Side-chain replacements in a nanobody modelled against a DUF234 protein

The starting design was a 125-residue nanobody set against a DUF234 domain-containing protein from an unclassified Syntrophus.

Target sequence: MWIAETFDQFVAAAYEEVCREKCFSLMKEGRMAFTAIGRWWDRNEEADIVALDEEGGTAWFGECKWSRNKVGIDVYEDLVRKAGLVTWRAGVRRDRFILFSRSGFTEAMTARALQDGVLLK

Starting design: QVQLVESGGGVVQTGDSLMLSCTVSGHTSGIKAMGWFRQTPRKQREFVAAISRSGGSTIYGNSVKGRFTVSRDNAKNMVYLRMNSLKPEDTAVYFCAVGAILRLDAGGGLELIYWGQGTQVTVSS

The two are predicted to dock like this:
């Protein structure tokens, strides 16, 4: 985070990102808890949402998909793979997952989310 | 890894001034920016003010520009919000927030905003 670029991103990321706004709403509803929220990156990979509950020992991983295509199991499984690359409290934390979609979710993803406890928004 | 504790909230009257403080502790080496947000019931968090770690840049939300001042004390790891000419519309829970980069052992990193638990400011008419 550097002065002009990162400072503006701090303001923009905390204020205007639709998916992060939805995460705060979920926290007000008691469906998410976190003390830090942002994103993960490594080389050419990234995850759109990482929300950390340090006291509860939970890391949330999320993707924001605003395309015309419904979100399927491939997006979820790729996010699970990426979560396995994140070393923050690896091995002792609990991982939770959330997917945001403009165009909705495939029937397969909806069924998988019910079974795995994935939040679909 | 970063802990934020706000203080200084309370009940005041329209036109009063109030100063909020935030103590930033824990692993602070990755902090790049610090600031304040506020939230009323049924509304999203509203940006109030931010200051860069160097102190060279400040940004204010339109609703508080000219009335509020953000500042910081690097030696004490504190960030402040001085609120002047308070209005009932300023009634909210005020949250301290810090932006940071956490580098990870296996490579890559996390770009995070840490949030305090908030302090209530109530401005009576």
């Amino acid at each position: 985070m550097w002065i002009a670029e990162t400072f503006d991103q701090f303001v923009a990321a905390a204020y205007e990102e639709v998916c992060r706004e939805k995460c705060f709403s979920l926290m007000k509803e008691g469906r998410m808890a976190f003390t830090a929220i942002g994103r993960w990156w490594d080389r050419n990979e990234e995850a759109d949402i990482v929300a950390l509950d340090e006291e509860g020992g939970t890391a949330w991983f999320g993707e924001c998909k605003w395309s015309r295509n419904k979100v399927g199991i491939d997006v979820y499984e790729d996010l699970v793979r990426k979560a396995g690359l994140v070393t923050w409290r690896a091995g002792v934390r609990r991982d939770r997952f959330i997917l945001f979609s403009r165009s909705g979710f495939t029937e397969a993803m909806t069924a998988r989310a019910l079974q795995d406890g994935v939040l679909l928004k | 890894q970063v802990q934020l504790v706000e203080s200084g909230g309370g009940v005041v009257q329209t036109g009063d001034s109030l100063m909020l403080s935030c103590t930033v502790s824990g692993h602070t080496s990755g902090i790049k920016a610090m600031g304040w947000f506020r939230q009323t019931p049924r509304k999203q968090r509203e940006f109030v003010a931010a200051i860069s770690r160097s102190g060279g840049s400040t940004i204010y939300g339109n609703s508080v520009k000219g009335r509020f001042t953000v500042s910081r004390d690097n030696a004490k790891n504190m960030v402040y919000l001085r609120m002047n000419s308070l209005k009932p519309e300023d009634t909210a829970v005020y949250f301290c927030a810090v932006g940071a980069i956490l580098r990870l052992d296996a490579g890559g990193g996390l770009e995070l905003i840490y949030w305090g638990q908030g302090t209530q400011v109530t401005v009576s008419s």

Residues are numbered sequentially along each chain, without an antibody scheme. CDR3 ran alongside a target strand, with binder Gly109, Glu111, Ile113 and the adjoining framework Trp115 forming backbone hydrogen bonds to target Trp41, Arg39, Ile37 and Thr35, respectively. Binder Leu110 and Leu112 lay on neighbouring hydrophobic side chains, while framework and CDR residues covered target Phe7 and Phe10. All structures and outcomes were computed, and none was measured experimentally. Each design was compared with its parent, the best design up to that point.

1. Ala97→Arg/Leu110→Asp/Ile113→Phe made predicted binding far weaker. In the parent, Leu110 lay against target Trp40, Val50 and Trp88, and both Ala97 and Ile113 touched target Phe10. The variant could not be placed reliably. Introducing charges at hydrophobic contacts was a plausible cause, although the larger phenylalanine may also have contributed.

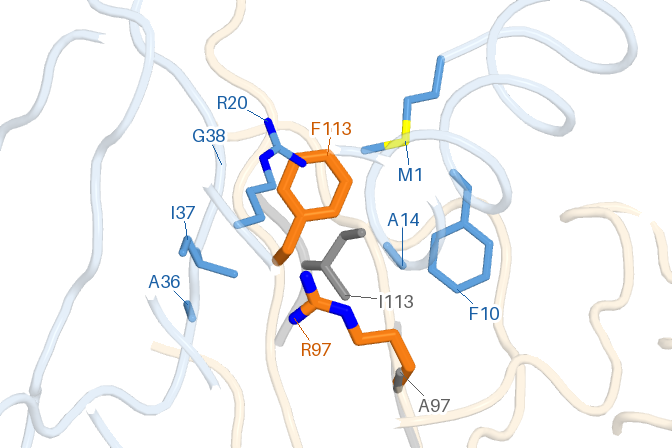
Ile113→Phe and Ala97→Arg are laid onto the parent's pose near target Phe10, Ala14 and Ile37, with old side chains gray, new ones orange and target residues blue. Throughout, dashed lines are the polar contacts of just the one model drawn; some don't hold up in repeat predictions, and the text doesn't count them.

2. Glu111→Trp/Tyr114→Ser was expected to hurt. Tryptophan kept the backbone bond to target Arg39 and reached target Thr6, Gln9 and Phe10, but gave up the salt bridge to that arginine. Serine only grazed target Ala36, where tyrosine had rested. Either loss could have outweighed the added packing.

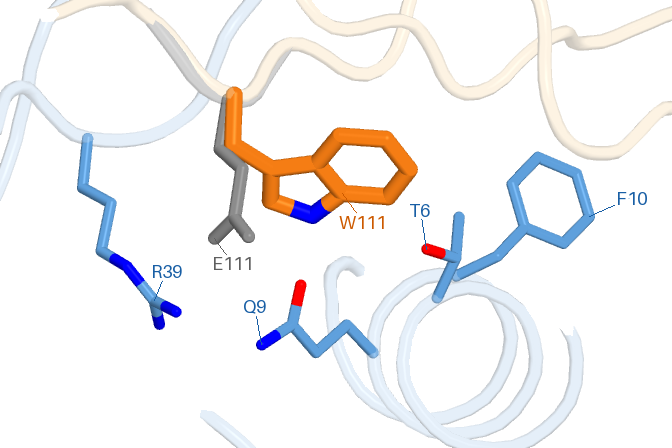
Glu111→Trp is shown with target Thr6, Gln9, Phe10 and Arg39.

3. Ile51→Leu/Ser52→Thr left predicted binding about the same. These conservative CDR2 replacements preserved the arrangement around target Phe7, with position 51 at its fringe and position 52 against it. The parent was retained.

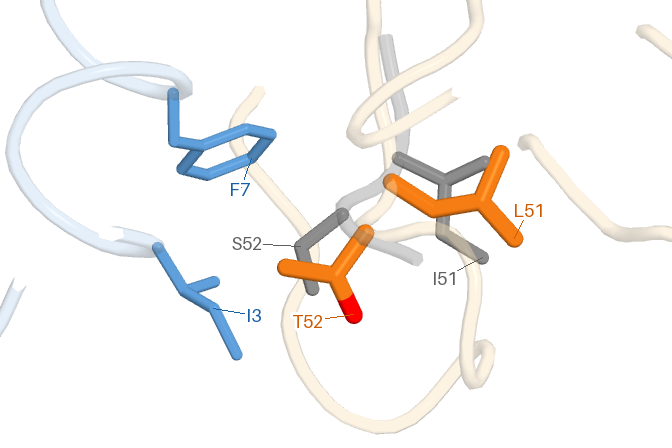
Ser52→Thr and Ile51→Leu appear beside target Ile3 and Phe7.

4. The Ile51→Leu/Ala100→Ile/Leu112→Tyr design was expected to be a far weaker binder, and it yielded no dependable pose. Leu112 had fitted against target Ala36, Ile37 and Leu52, a patch that may not accommodate a bulky phenol. Ala100 had made no consistent contact, but its replacement could have altered the CDR3 loop.

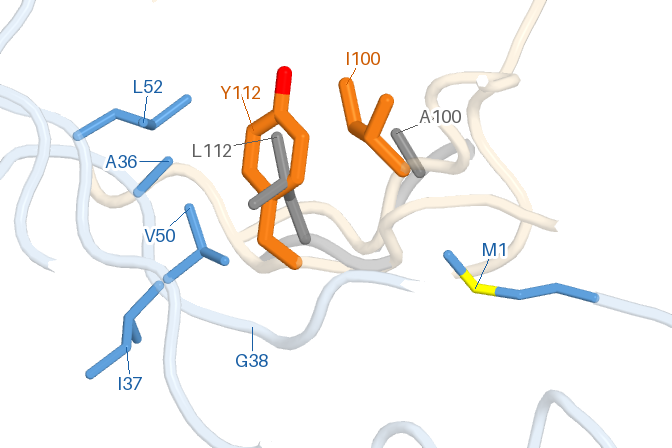
Leu112→Tyr and Ala100→Ile are overlaid on the parent's pose with target Met1, Ala36, Ile37 and Leu52.

5. With Ser52→Asn/Ala97→Met, predicted binding was stronger, and this design became the parent. Local contacts did not explain the gain: position 52 lost target Phe7, and position 97 exchanged packing on target Phe10 for a glancing contact with Val11. Elsewhere, binder Arg45 gained a salt bridge to target Glu21, and binder Trp115 settled against target Phe34 and Thr35. A changed framework fit may have helped, but neither replacement could be credited alone.

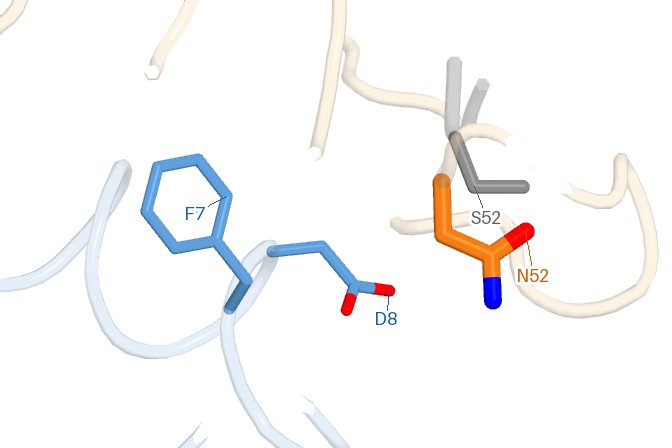
Ser52→Asn is drawn with target Phe7 and Asp8.

6. Gly108→Pro/Glu111→Phe was expected to hurt greatly. Proline, which has no amide hydrogen, touched target Asp42 but lacked glycine's backbone hydrogen bond to it. Phenylalanine spread over target Thr6, Gln9, Phe10 and Trp41, while binder Leu104 and Leu110 both lost target Trp88. The pair may have displaced CDR3 from its hydrophobic seat.

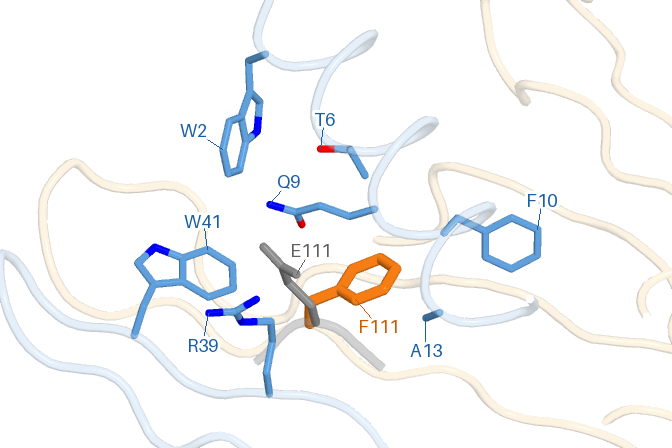
Glu111→Phe is shown among target Thr6, Gln9, Phe10, Arg39 and Trp41.

7. Ile101→Val/Leu112→Ile gave far weaker predicted binding. Ile112 met target Ile37 instead of Ala36 and Leu52, and binder Leu104 lost target Trp88. Position 101, previously without a stable contact, only brushed target Trp41. Branching nearer the backbone may have spoiled the fit at 112, though that replacement was not isolated.

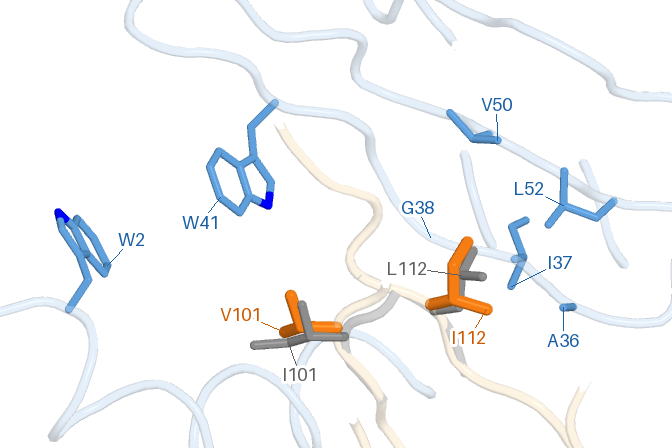
Leu112→Ile and Ile101→Val appear with target Ala36, Ile37, Trp41 and Leu52.

8. The Ser57→Gly/Ile113→Thr design was expected to be a weaker binder. Glycine removed a marginal CDR2 contact with target Asp8. Threonine kept the backbone bond to target Ile37 and touched Phe10, but binder Gly108 lost its bond to target Asp42. That loss, or a polar group beside the aromatic ring, may have been responsible.

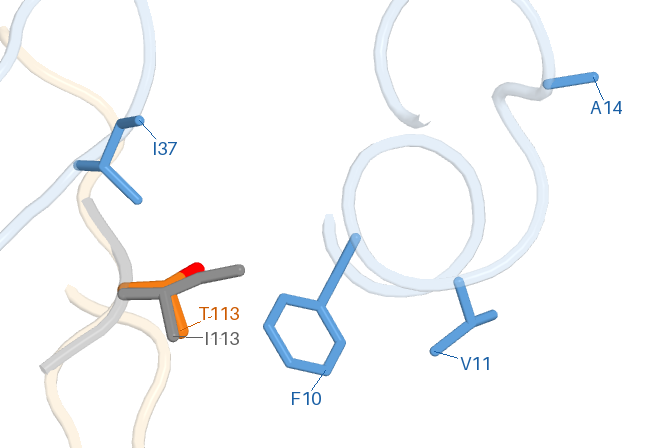
Ile113→Thr is drawn with target Phe10, Val11, Ala14 and Ile37.

9. Met97→Ala/Ala100→Ile weakened predicted binding. Whereas methionine had grazed target Val11, alanine returned to target Phe10, as did binder Phe37. However, binder Trp115 lost its packing on target Phe34, Thr35 and Ala36. Position 100 still made no lasting contact, and the cost could not be assigned to either replacement.

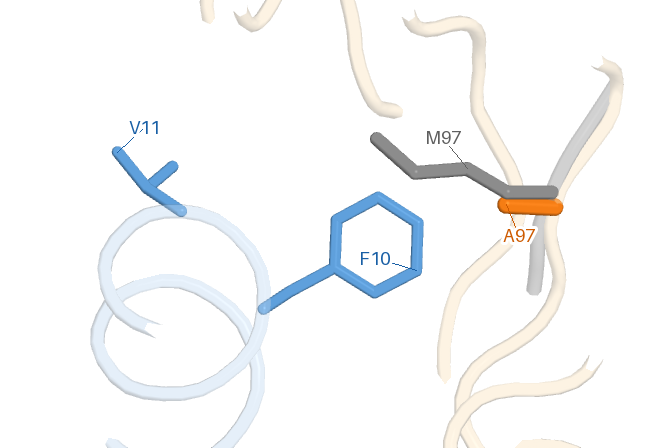
Met97→Ala is shown beside target Phe10 and Val11.

10. Arg103→Pro/Ala106→Pro was expected to make little difference and was not carried forward. Position 103 lost target Trp41, position 106 remained at the margin of target Thr87, and binder Asp105 gained a backbone hydrogen bond to that threonine. This part of CDR3 apparently tolerated conformational restriction.

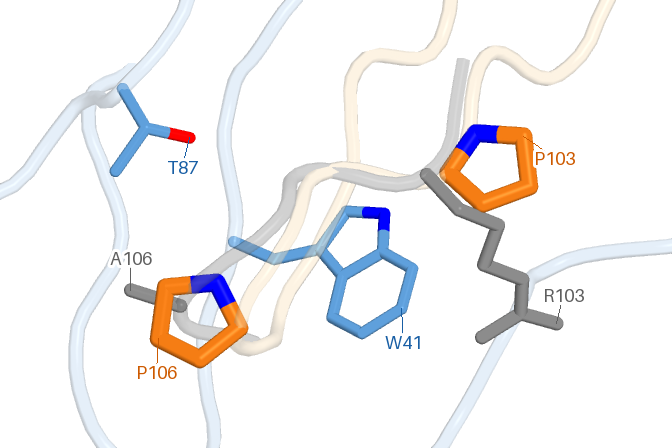
Ala106→Pro and Arg103→Pro appear with target Trp41 and Thr87.

11. After Arg103→Tyr/Asp105→Met/Leu112→Trp, predicted binding was far weaker, and no reliable pose emerged. In the parent, Arg103 had rested on target Trp41, Asp105 had skimmed target Thr87, and Leu112 had fitted against target Ala36 and Leu52. Crowding by the indole would be consistent with the earlier designs altered at 112, although each carried other replacements.

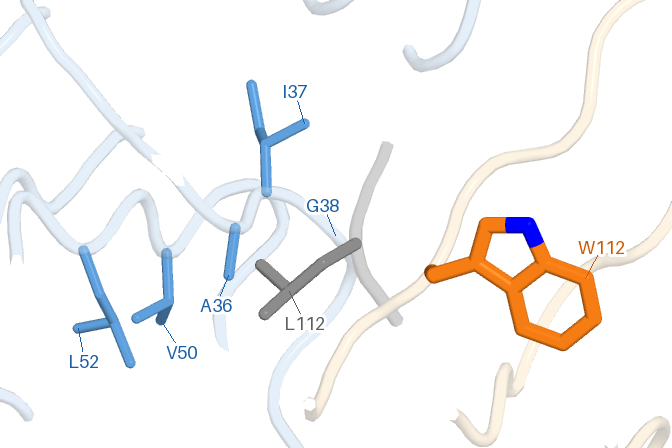
Leu112→Trp is shown with target Ala36, Ile37, Val50 and Leu52.

12. Gly99→Glu/Asp105→Thr was expected to help, and both replacements were carried forward. Where glycine had made no persistent contact, Glu99 hydrogen-bonded to the backbone of target Gln9. Position 105 traded a faint contact with target Thr87 for a hydrogen bond to Asp42, an acid that a neutral hydroxyl could presumably approach more easily than a carboxylate. The pose shifted: binder Gly108 released target Asp42, while the backbone of binder Gly107 bonded to target Trp41 and Arg43. The extended polar network plausibly explained the joint gain.

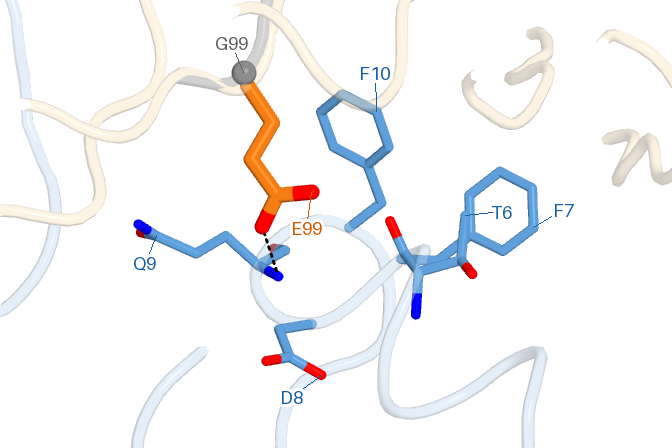
Gly99→Glu is drawn beside the target segment from Thr6 to Phe10.

13. Glu111→Asp/Ile113→Leu left predicted binding essentially unchanged, so the parent stood. Both positions kept their backbone pairing, and leucine still touched target Phe10. The shorter aspartate lost the salt bridge to target Arg39 and the contacts with Gln9, but also escaped the like charge of target Asp8. These effects may have offset one another.

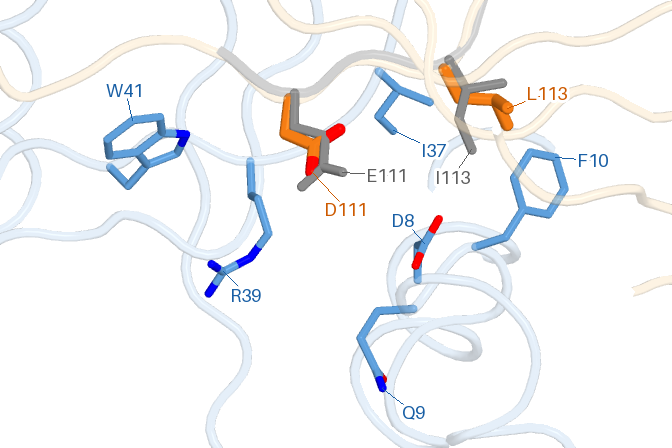
Glu111→Asp and Ile113→Leu appear with target Asp8, Gln9, Phe10, Ile37 and Arg39.

14. The Leu104→Asp/Ile113→Val/Tyr114→Gln design was expected to be a much weaker binder. Position 104 moved from target Trp88 to Thr87, and the hydrogen bonds of binder Thr105 and Gly107 disappeared. Valine met target Phe7 and Val11 instead of Gln9 and Phe10, while glutamine stayed on target Ala36. Exchanging a hydrophobic anchor for a charge may have unsettled the loop, although the replacements were not separated.

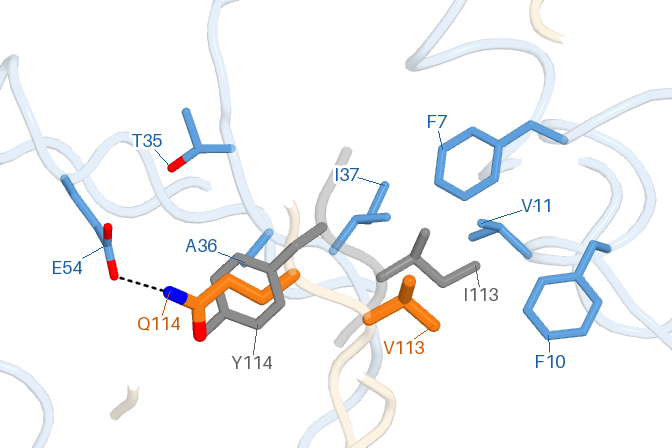
Ile113→Val and Tyr114→Gln are shown with target Phe7, Val11, Ala36 and Ile37.

15. Met97→Ala/Glu111→Asp/Ile113→Leu strengthened predicted binding and was kept. Alanine, like methionine, touched target Phe10, and Leu113 preserved the contacts of isoleucine. Asp111 kept the backbone bond but not the salt bridge to target Arg39, and remained near target Asp8. Binder Phe37 regained target Phe10, and binder Lys32 gained a hydrogen bond to target Thr6 and a salt bridge to Asp8. Only Met97→Ala distinguished this design from design 13, suggesting that the smaller residue allowed closer seating here. Its presence in the less favored design 9, with Ile100 and a different parent, cautioned against generalizing.

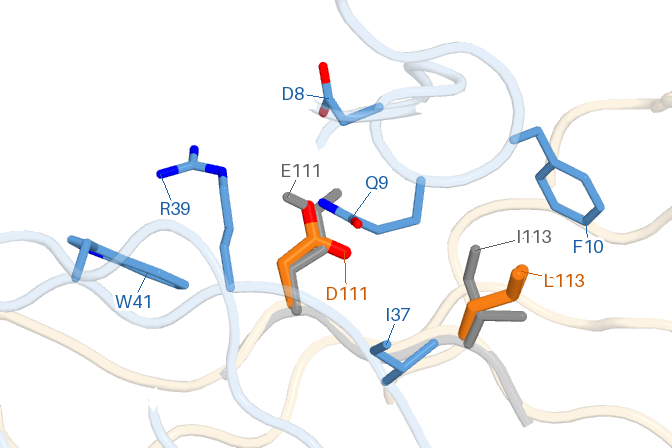
Glu111→Asp and Ile113→Leu are drawn among target Asp8, Gln9, Phe10, Ile37 and Arg39.

Design 15 was the best overall, with far stronger predicted binding than the start. It carried Ser52→Asn/Gly99→Glu/Asp105→Thr/Glu111→Asp/Ile113→Leu, position 97 having returned to alanine.

Final design: QVQLVESGGGVVQTGDSLMLSCTVSGHTSGIKAMGWFRQTPRKQREFVAAINRSGGSTIYGNSVKGRFTVSRDNAKNMVYLRMNSLKPEDTAVYFCAVEAILRLTAGGGLDLLYWGQGTQVTVSS

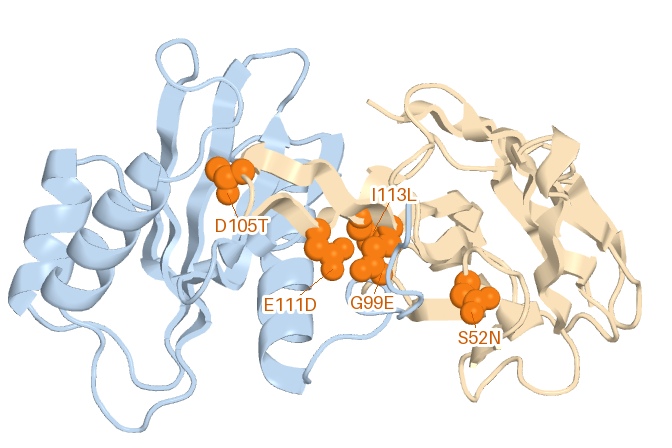
The final complex is shown with the target pale blue, the binder pale orange and side chains that differ from the start as orange spheres.

Overall, the predictions favored a CDR3 that paired with the target strand through binder positions 109, 111 and 113, supported by leucines at 104, 110 and 112 on the surface running from target Trp88 to Leu52. Target Phe7 and Phe10 suited a hydrophobic cover, including binder Phe37, Phe47, a small residue at 97 in the final setting, and leucine or isoleucine at 113. Around this core, the favored binder offered polar partners: Lys32 for target Asp8, Asn52 for target Glu5, Glu99 for the target backbone at Gln9, and Thr105 for target Asp42. Either acid served at binder position 111. Designs were disfavored when they replaced Leu112, put aspartate at 104 or 110, placed an aromatic ring at 111, or carried isoleucine at 100, proline at 108, or phenylalanine, threonine or valine at 113. Because these replacements always came with others, each caution remained an inference.